# Mutating a nanobody against a winged helix-turn-helix domain

An exposed β-strand poses an awkward chemical problem. Its backbone groups are already satisfied by water, so a binder has to replace those hydrogen bonds with well-aligned ones while accommodating the greasy and charged side chains alongside. The site here, on a winged helix-turn-helix domain-containing protein, combined such strands with a helix and loops.

Target sequence: MANKTTQSNQILEYMRQGNSITPLEALNLFGCMRLGARIYDLSQAGHVIHREMVHDQRTGKKYASYRLLEASHA

Starting nanobody: EVQLLESGGGEVQPGGSLRLSCAASGFTISDKSMSWYRQAPGKQREWVSTITSDGLIGYAESVKGRFTISRDNAKNTLYLQMSSLRAEDTAVYYCATILSDGKIYYESSIDYWGQGTLVTVKP

All structures and binding effects described here were computed, not measured. Numbering runs sequentially along each chain, with no antibody scheme.

In the starting model, binder CDR3 residues Lys103 and Tyr105 paired backbone to backbone with the target strand carrying Ile49 and Arg51. Binder Trp47, Thr50 and Leu56 gathered around target Leu69, and binder Glu61 formed a salt bridge with target Arg67. Each mutant was made from the best design so far, called the parent.

## Thr50→Tyr and Gly102→Trp

Thr50→Tyr with Gly102→Trp versus the parent: the predicted advantage went to the parent. Binder Thr50 had rested against target Leu69, while Gly102 had no stable partner. The mutant could not be placed reliably on the target. Crowding or lost glycine flexibility may have mattered, but neither mutation could be singled out.

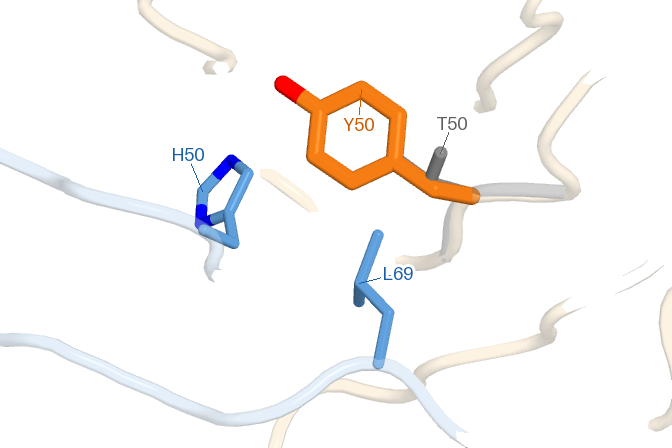
Thr50→Tyr, overlaid on the parent's pose near target His50 and Leu69, with the old side chain gray, the new one orange and target residues blue. In every panel, a dashed line is a polar contact in that particular model; the text counts only contacts that most of the models share.

## Tyr59→Arg and Glu107→Arg

By the model's reckoning, the Tyr59→Arg, Glu107→Arg mutant was a weaker binder than the parent. Binder Tyr59 had only grazed target Arg67, and Glu107 had made no lasting contact. No dependable complex emerged. Extra positive charge may have suited this arginine-bearing surface poorly.

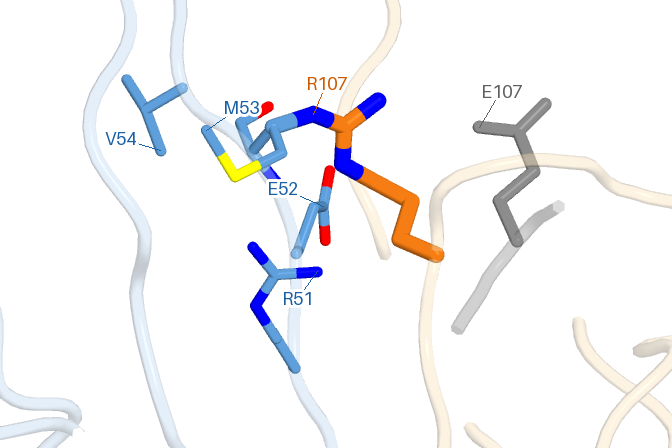
Glu107→Arg, shown with target Arg51, Glu52, Met53 and Val54.

## Lys103→Pro and Tyr105→Leu

For Lys103→Pro with Tyr105→Leu, the computed consequence for complex formation was a loss. Besides pairing with the strand, binder Lys103 had touched target Ser43 and Gly46, and binder Tyr105 had covered target Val48, His50 and Leu69. The mutant's placement was uncertain. Proline lacks an amide hydrogen and fits strands badly, making it a suspect, though this pair alone could not assign blame.

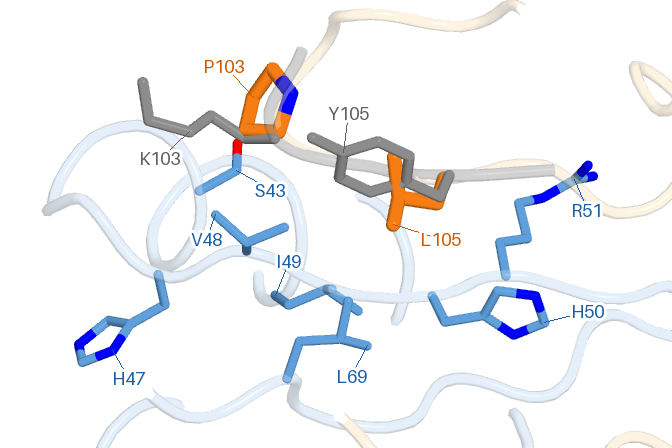
Lys103→Pro and Tyr105→Leu beside target Ser43, Val48, Ile49, His50 and Arg51.

## Thr50→Phe

Against the target, Thr50→Phe was predicted to perform better than the parent, and it was carried forward. Both side chains at this CDR2 position touched target Leu69, and the ring plausibly buried more of it. Binder Lys103 gained contact with target His47. In exchange, binder Leu56 left target Leu69 and Glu70, and binder Ile57 lost its backbone hydrogen bond to that glutamate.

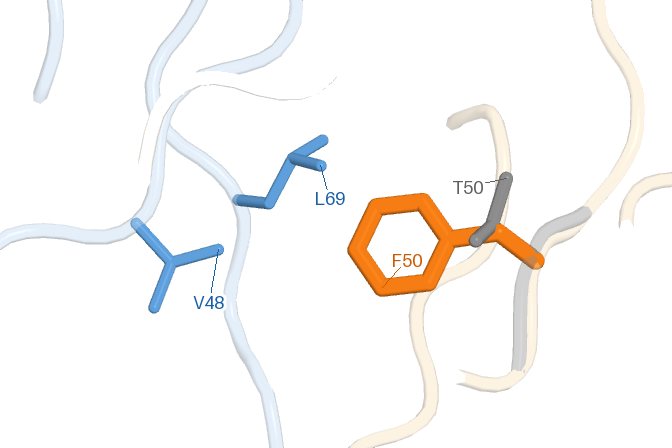
Thr50→Phe near target Val48 and Leu69, with the earlier binder overlaid on the mutant's pose.

## Phe50→Thr and Tyr105→Leu

Phe50→Thr with Tyr105→Leu versus the parent: a large predicted advantage to the mutant, which became the parent. Binder Leu105 kept the backbone bonds to target Ile49 and Arg51 and lay against Val48 and His50, where the parent's tyrosine had packed only against Val48. The lost contacts of binder Leu56 and Ile57 returned, while binder Trp47 and Lys103 released target Leu69 and His47, respectively.

With threonine restored, this design differed from the start only by Tyr105→Leu, isolating that mutation as favorable. Leucine probably fitted more easily beside the paired strands. That also implicated proline in the earlier Lys103→Pro, Tyr105→Leu mutant.

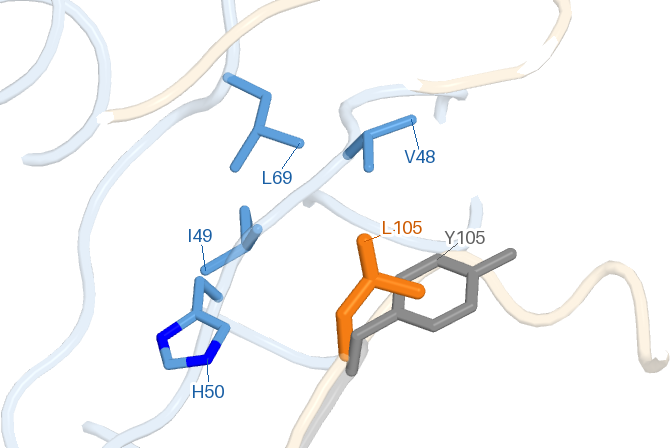
Tyr105→Leu among target Val48, Ile49, His50 and Leu69.

## Gly58→Met and Ile104→Ala

The model rated the Gly58→Met, Ile104→Ala mutant a far weaker binder than the parent. Binder Ile104 had leaned on Ile39 and Ser43 of the target helix, and binder Gly58 had just brushed target Leu69. No trustworthy pose resulted. Alanine may have given up helix packing, or methionine may have lacked room.

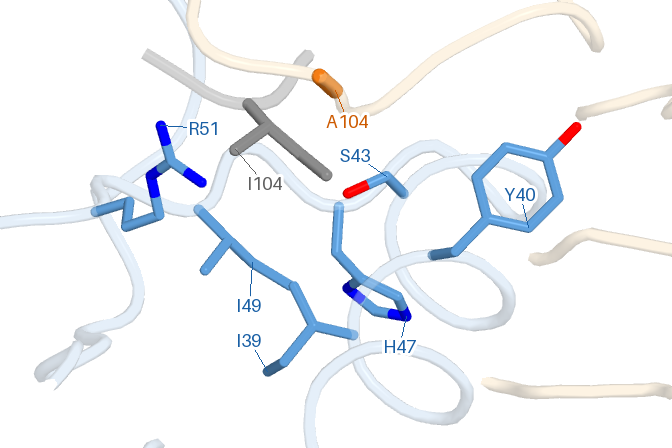
Ile104→Ala with target Ile39, Tyr40, Ser43 and Ile49.

## Ile29→Phe and Tyr106→Thr

Ile29→Phe with Tyr106→Thr brought a predicted gain in complex formation, and both were kept. Binder Tyr106 had simply lain against target Arg51; threonine preserved that contact and added a hydrogen bond to the arginine's backbone. Binder Lys103 also regained target His47. Position 29, in CDR1, had no steady contact before or after, so the new bond was the likelier explanation, though it was not isolated.

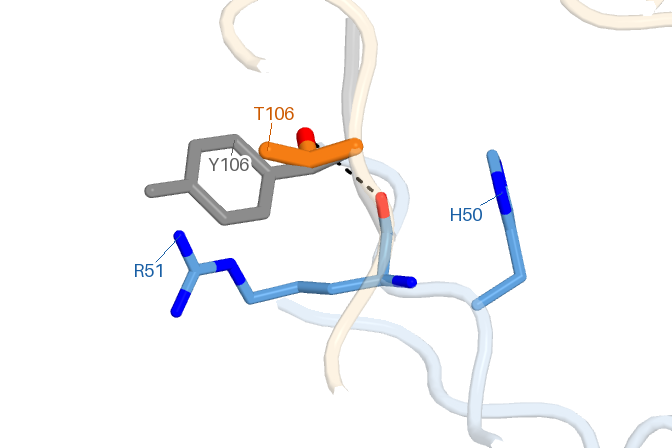
Tyr106→Thr next to target His50 and Arg51.

## Ile57→Thr and Lys103→Pro

The Ile57→Thr, Lys103→Pro mutant was predicted to perform far worse than the parent. Binder position 57 kept its backbone bond to target Glu70. Binder Lys103 had contacted target Ser43, Gly46, His47 and Val48 and paired with Ile49, whereas proline touched only target Tyr40. Broken strand pairing was the probable cause, and a new hydrogen bond from binder Trp47 to target His50 did not compensate.

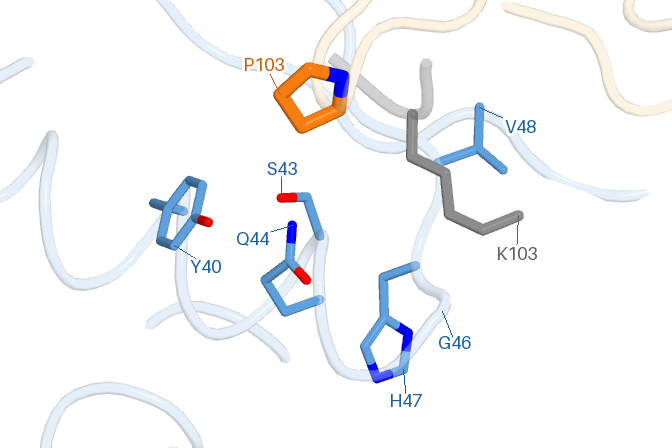
Lys103→Pro with target Tyr40, Ser43, Gly46, His47 and Val48.

## Ile57→Arg

Ile57→Arg versus the parent was a tie in predicted binding, so isoleucine stayed. Either residue made the same backbone hydrogen bond to target Glu70. A contact made through the main chain can be indifferent to its side chain, which would explain why adding a charge mattered so little.

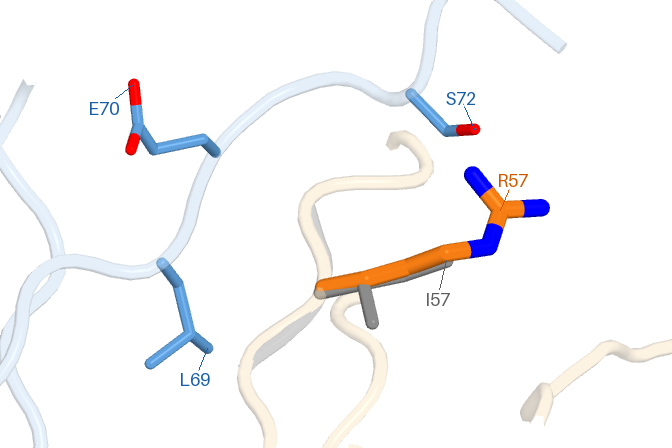
Ile57→Arg alongside target Leu69, Glu70 and Ser72.

## Ile57→Phe and Ile104→Met

As modelled, the Ile57→Phe, Ile104→Met mutant was a much weaker binder than the parent. Binder Phe57 kept the bond to target Glu70 and reached Ser72. Binder Met104 retained target Ile39 but traded Ser43 for Ile49 and Tyr66, while binder Lys103 lost target His47. These contacts did not readily explain so large a drop. Possibly β-branched isoleucine held the strand in shape better than flexible methionine.

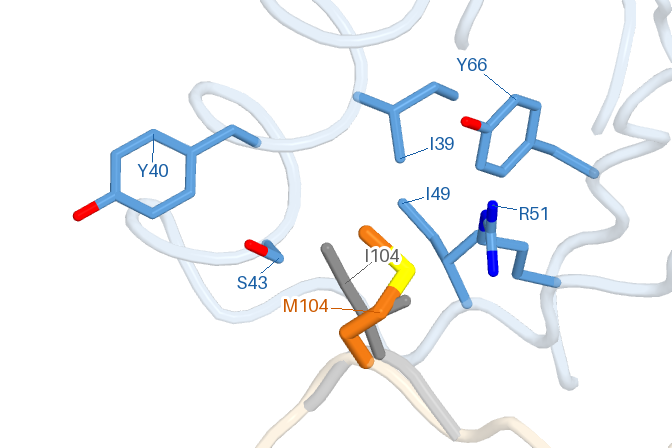
Ile104→Met among target Ile39, Ser43, Ile49 and Tyr66.

## Thr50→Met and Thr106→Trp

The computed effect of Thr50→Met with Thr106→Trp on complex formation was a large loss. Binder Thr50 had touched target Leu69, and binder Thr106 had bonded to the backbone of target Arg51. The mutant had no convincing pose. Losing that hydroxyl may have hurt, but size alone was a poor explanation, since Phe50 and Tyr106 had both been accommodated earlier.

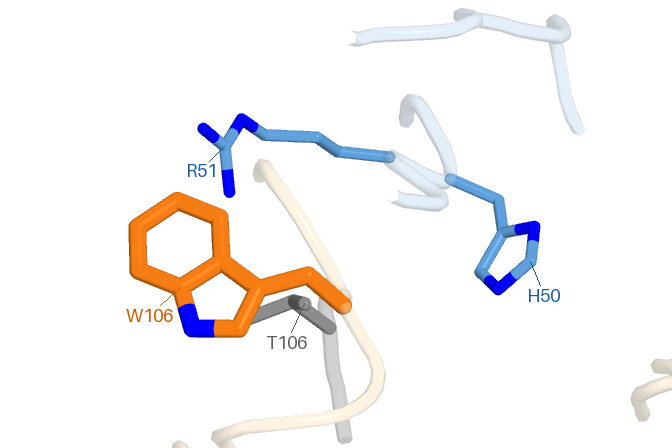
Thr106→Trp beside target His50 and Arg51.

## Ile104→Thr and Leu105→Trp

In the predictions, the Ile104→Thr, Leu105→Trp mutant fared far worse than the parent. Binder Ile104 had met the target helix, while binder Leu105 had touched target Val48 and made backbone-mediated bonds with Ile49, His50 and Arg51. The new arrangement was unresolved. Threonine offered less nonpolar surface and tryptophan may have fitted poorly, so either could have unsettled the strand.

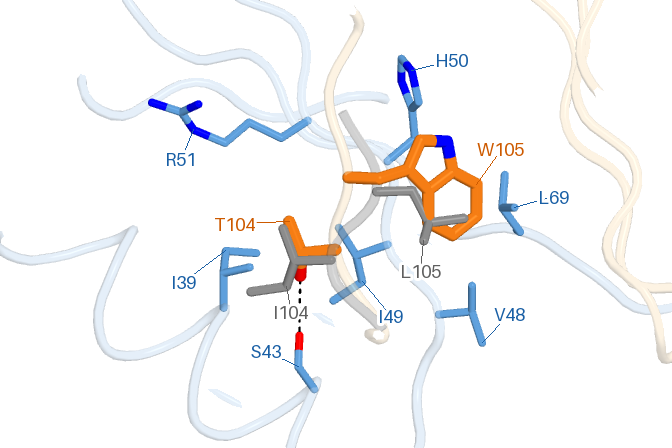
Ile104→Thr and Leu105→Trp with target Ile39, Ser43, Val48, His50 and Leu69.

## Thr52→Tyr and Gly102→Leu

Thr52→Tyr with Gly102→Leu versus the parent: the predicted advantage went to the mutant, and both mutations were carried forward. Binder Thr52, in CDR2, had scarcely reached target Val48 and Leu69; the longer tyrosine settled against Val48. Binder Leu102, like the glycine, had no steady contact, and binder Lys103 lost target His47 and Val48. Better cover of the valine or a less flexible CDR3 could each have contributed.

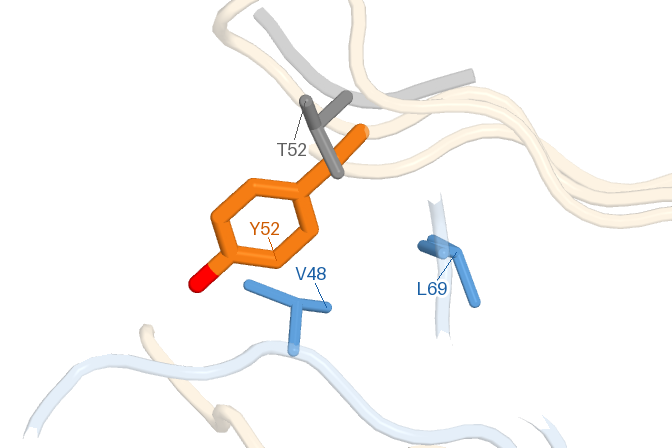
Thr52→Tyr near target Val48 and Leu69.

## Leu105→Gly and Thr106→Phe

By the model's estimate, the Leu105→Gly, Thr106→Phe mutant bound far more weakly than the parent. No reliable pose was obtained. Glycine removed the side chain that had met target Val48, and phenylalanine had no hydroxyl to offer the backbone of target Arg51, so both were plausible causes.

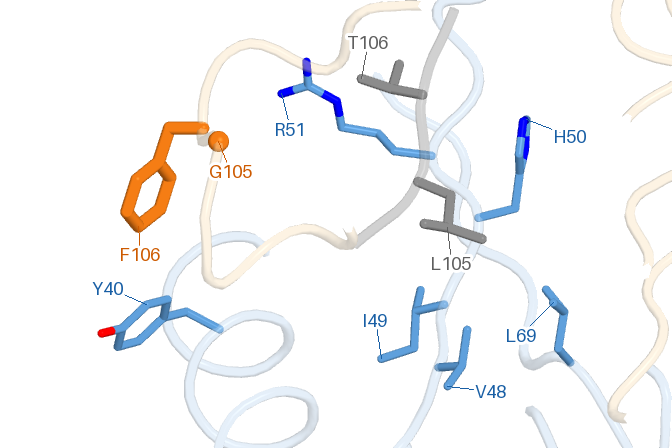
Leu105→Gly and Thr106→Phe, overlaid on the parent's pose by target Val48, Ile49, His50 and Arg51.

## Tyr52→Ser and Ser109→Asp

Tyr52→Ser with Ser109→Asp made essentially no difference to predicted complex formation, and the parent was retained. Binder Ser52 gave up target Val48 and only skimmed Leu69, binder Lys103 lost target Gly46, and position 109 had no steady contact either way. The tie suggested that the tyrosine was dispensable, unless aspartate offset its loss.

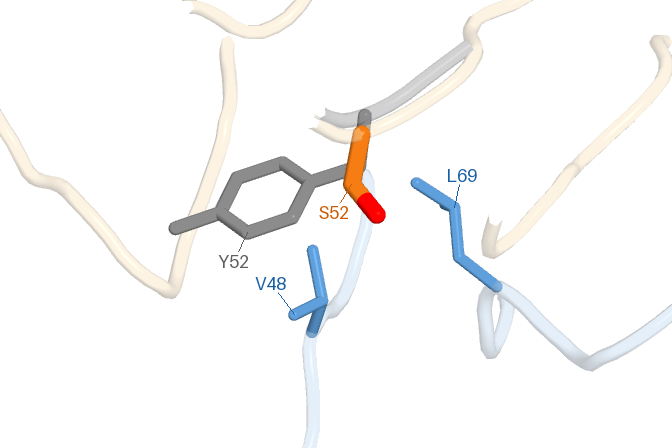
Tyr52→Ser with target Val48 and Leu69.

## Leu105→Val and Thr106→Val

Against the target, the Leu105→Val, Thr106→Val mutant was predicted to do far worse than the parent. Its binding geometry remained uncertain. Valine generally suits strands, but at binder position 105 it may have been too short to cover target Val48, and at 106 it replaced the hydroxyl near target Arg51 with a methyl group.

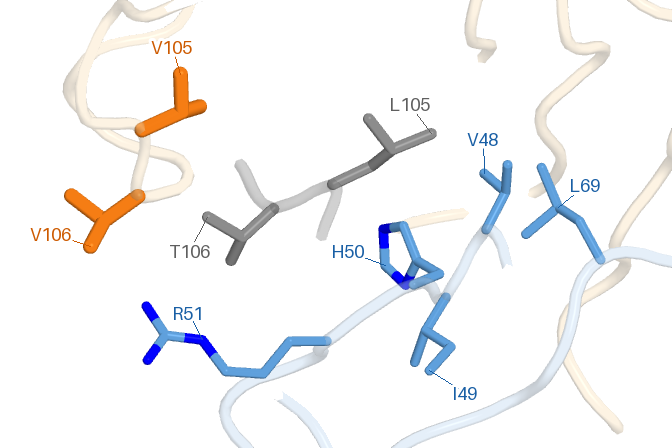
Leu105→Val and Thr106→Val, overlaid on the parent's pose near target Val48, Ile49, His50 and Arg51.

## The final design and what this target wants

The best design overall was the Thr52→Tyr, Gly102→Leu mutant, which also carried Ile29→Phe, Tyr105→Leu and Tyr106→Thr. Its predicted binding was far better than the start's, and its interface was modelled with confidence.

Final sequence: EVQLLESGGGEVQPGGSLRLSCAASGFTFSDKSMSWYRQAPGKQREWVSTIYSDGLIGYAESVKGRFTISRDNAKNTLYLQMSSLRAEDTAVYYCATILSDLKILTESSIDYWGQGTLVTVKP

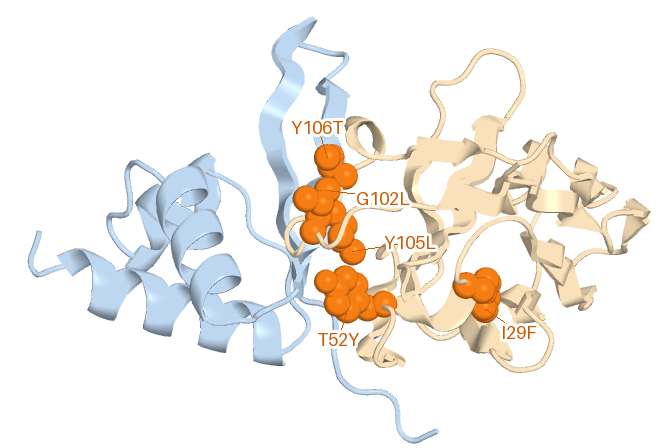
The final complex, with the target pale blue, the binder pale orange and side chains that differ from the start as orange spheres.

The predictions favored a CDR3 that paired with target Ile49 and Arg51 through the backbone of binder residues 103 and 105. Leucine at 105, against target Val48, was the best-supported side-chain choice. Isoleucine at 104, facing the helix, and threonine at 106, bonding to the target backbone, were also favored, though on evidence from double mutants.

Around that strand, the favored design placed binder Trp47 on target His50 and Arg67, binder Thr50 and Leu56 on target Leu69, and binder Glu61 in a salt bridge with target Arg67. Of these, only position 50 was varied, and it also accepted phenylalanine alongside Tyr105. Binder position 57 tolerated arginine, and 52 appeared to accept tyrosine or serine.

The clearest thing to avoid was proline at 103. The predictions also disfavored the paired arginines at 59 and 107, and every mutant that replaced Ile104, Leu105 or Thr106, although each of those carried two mutations.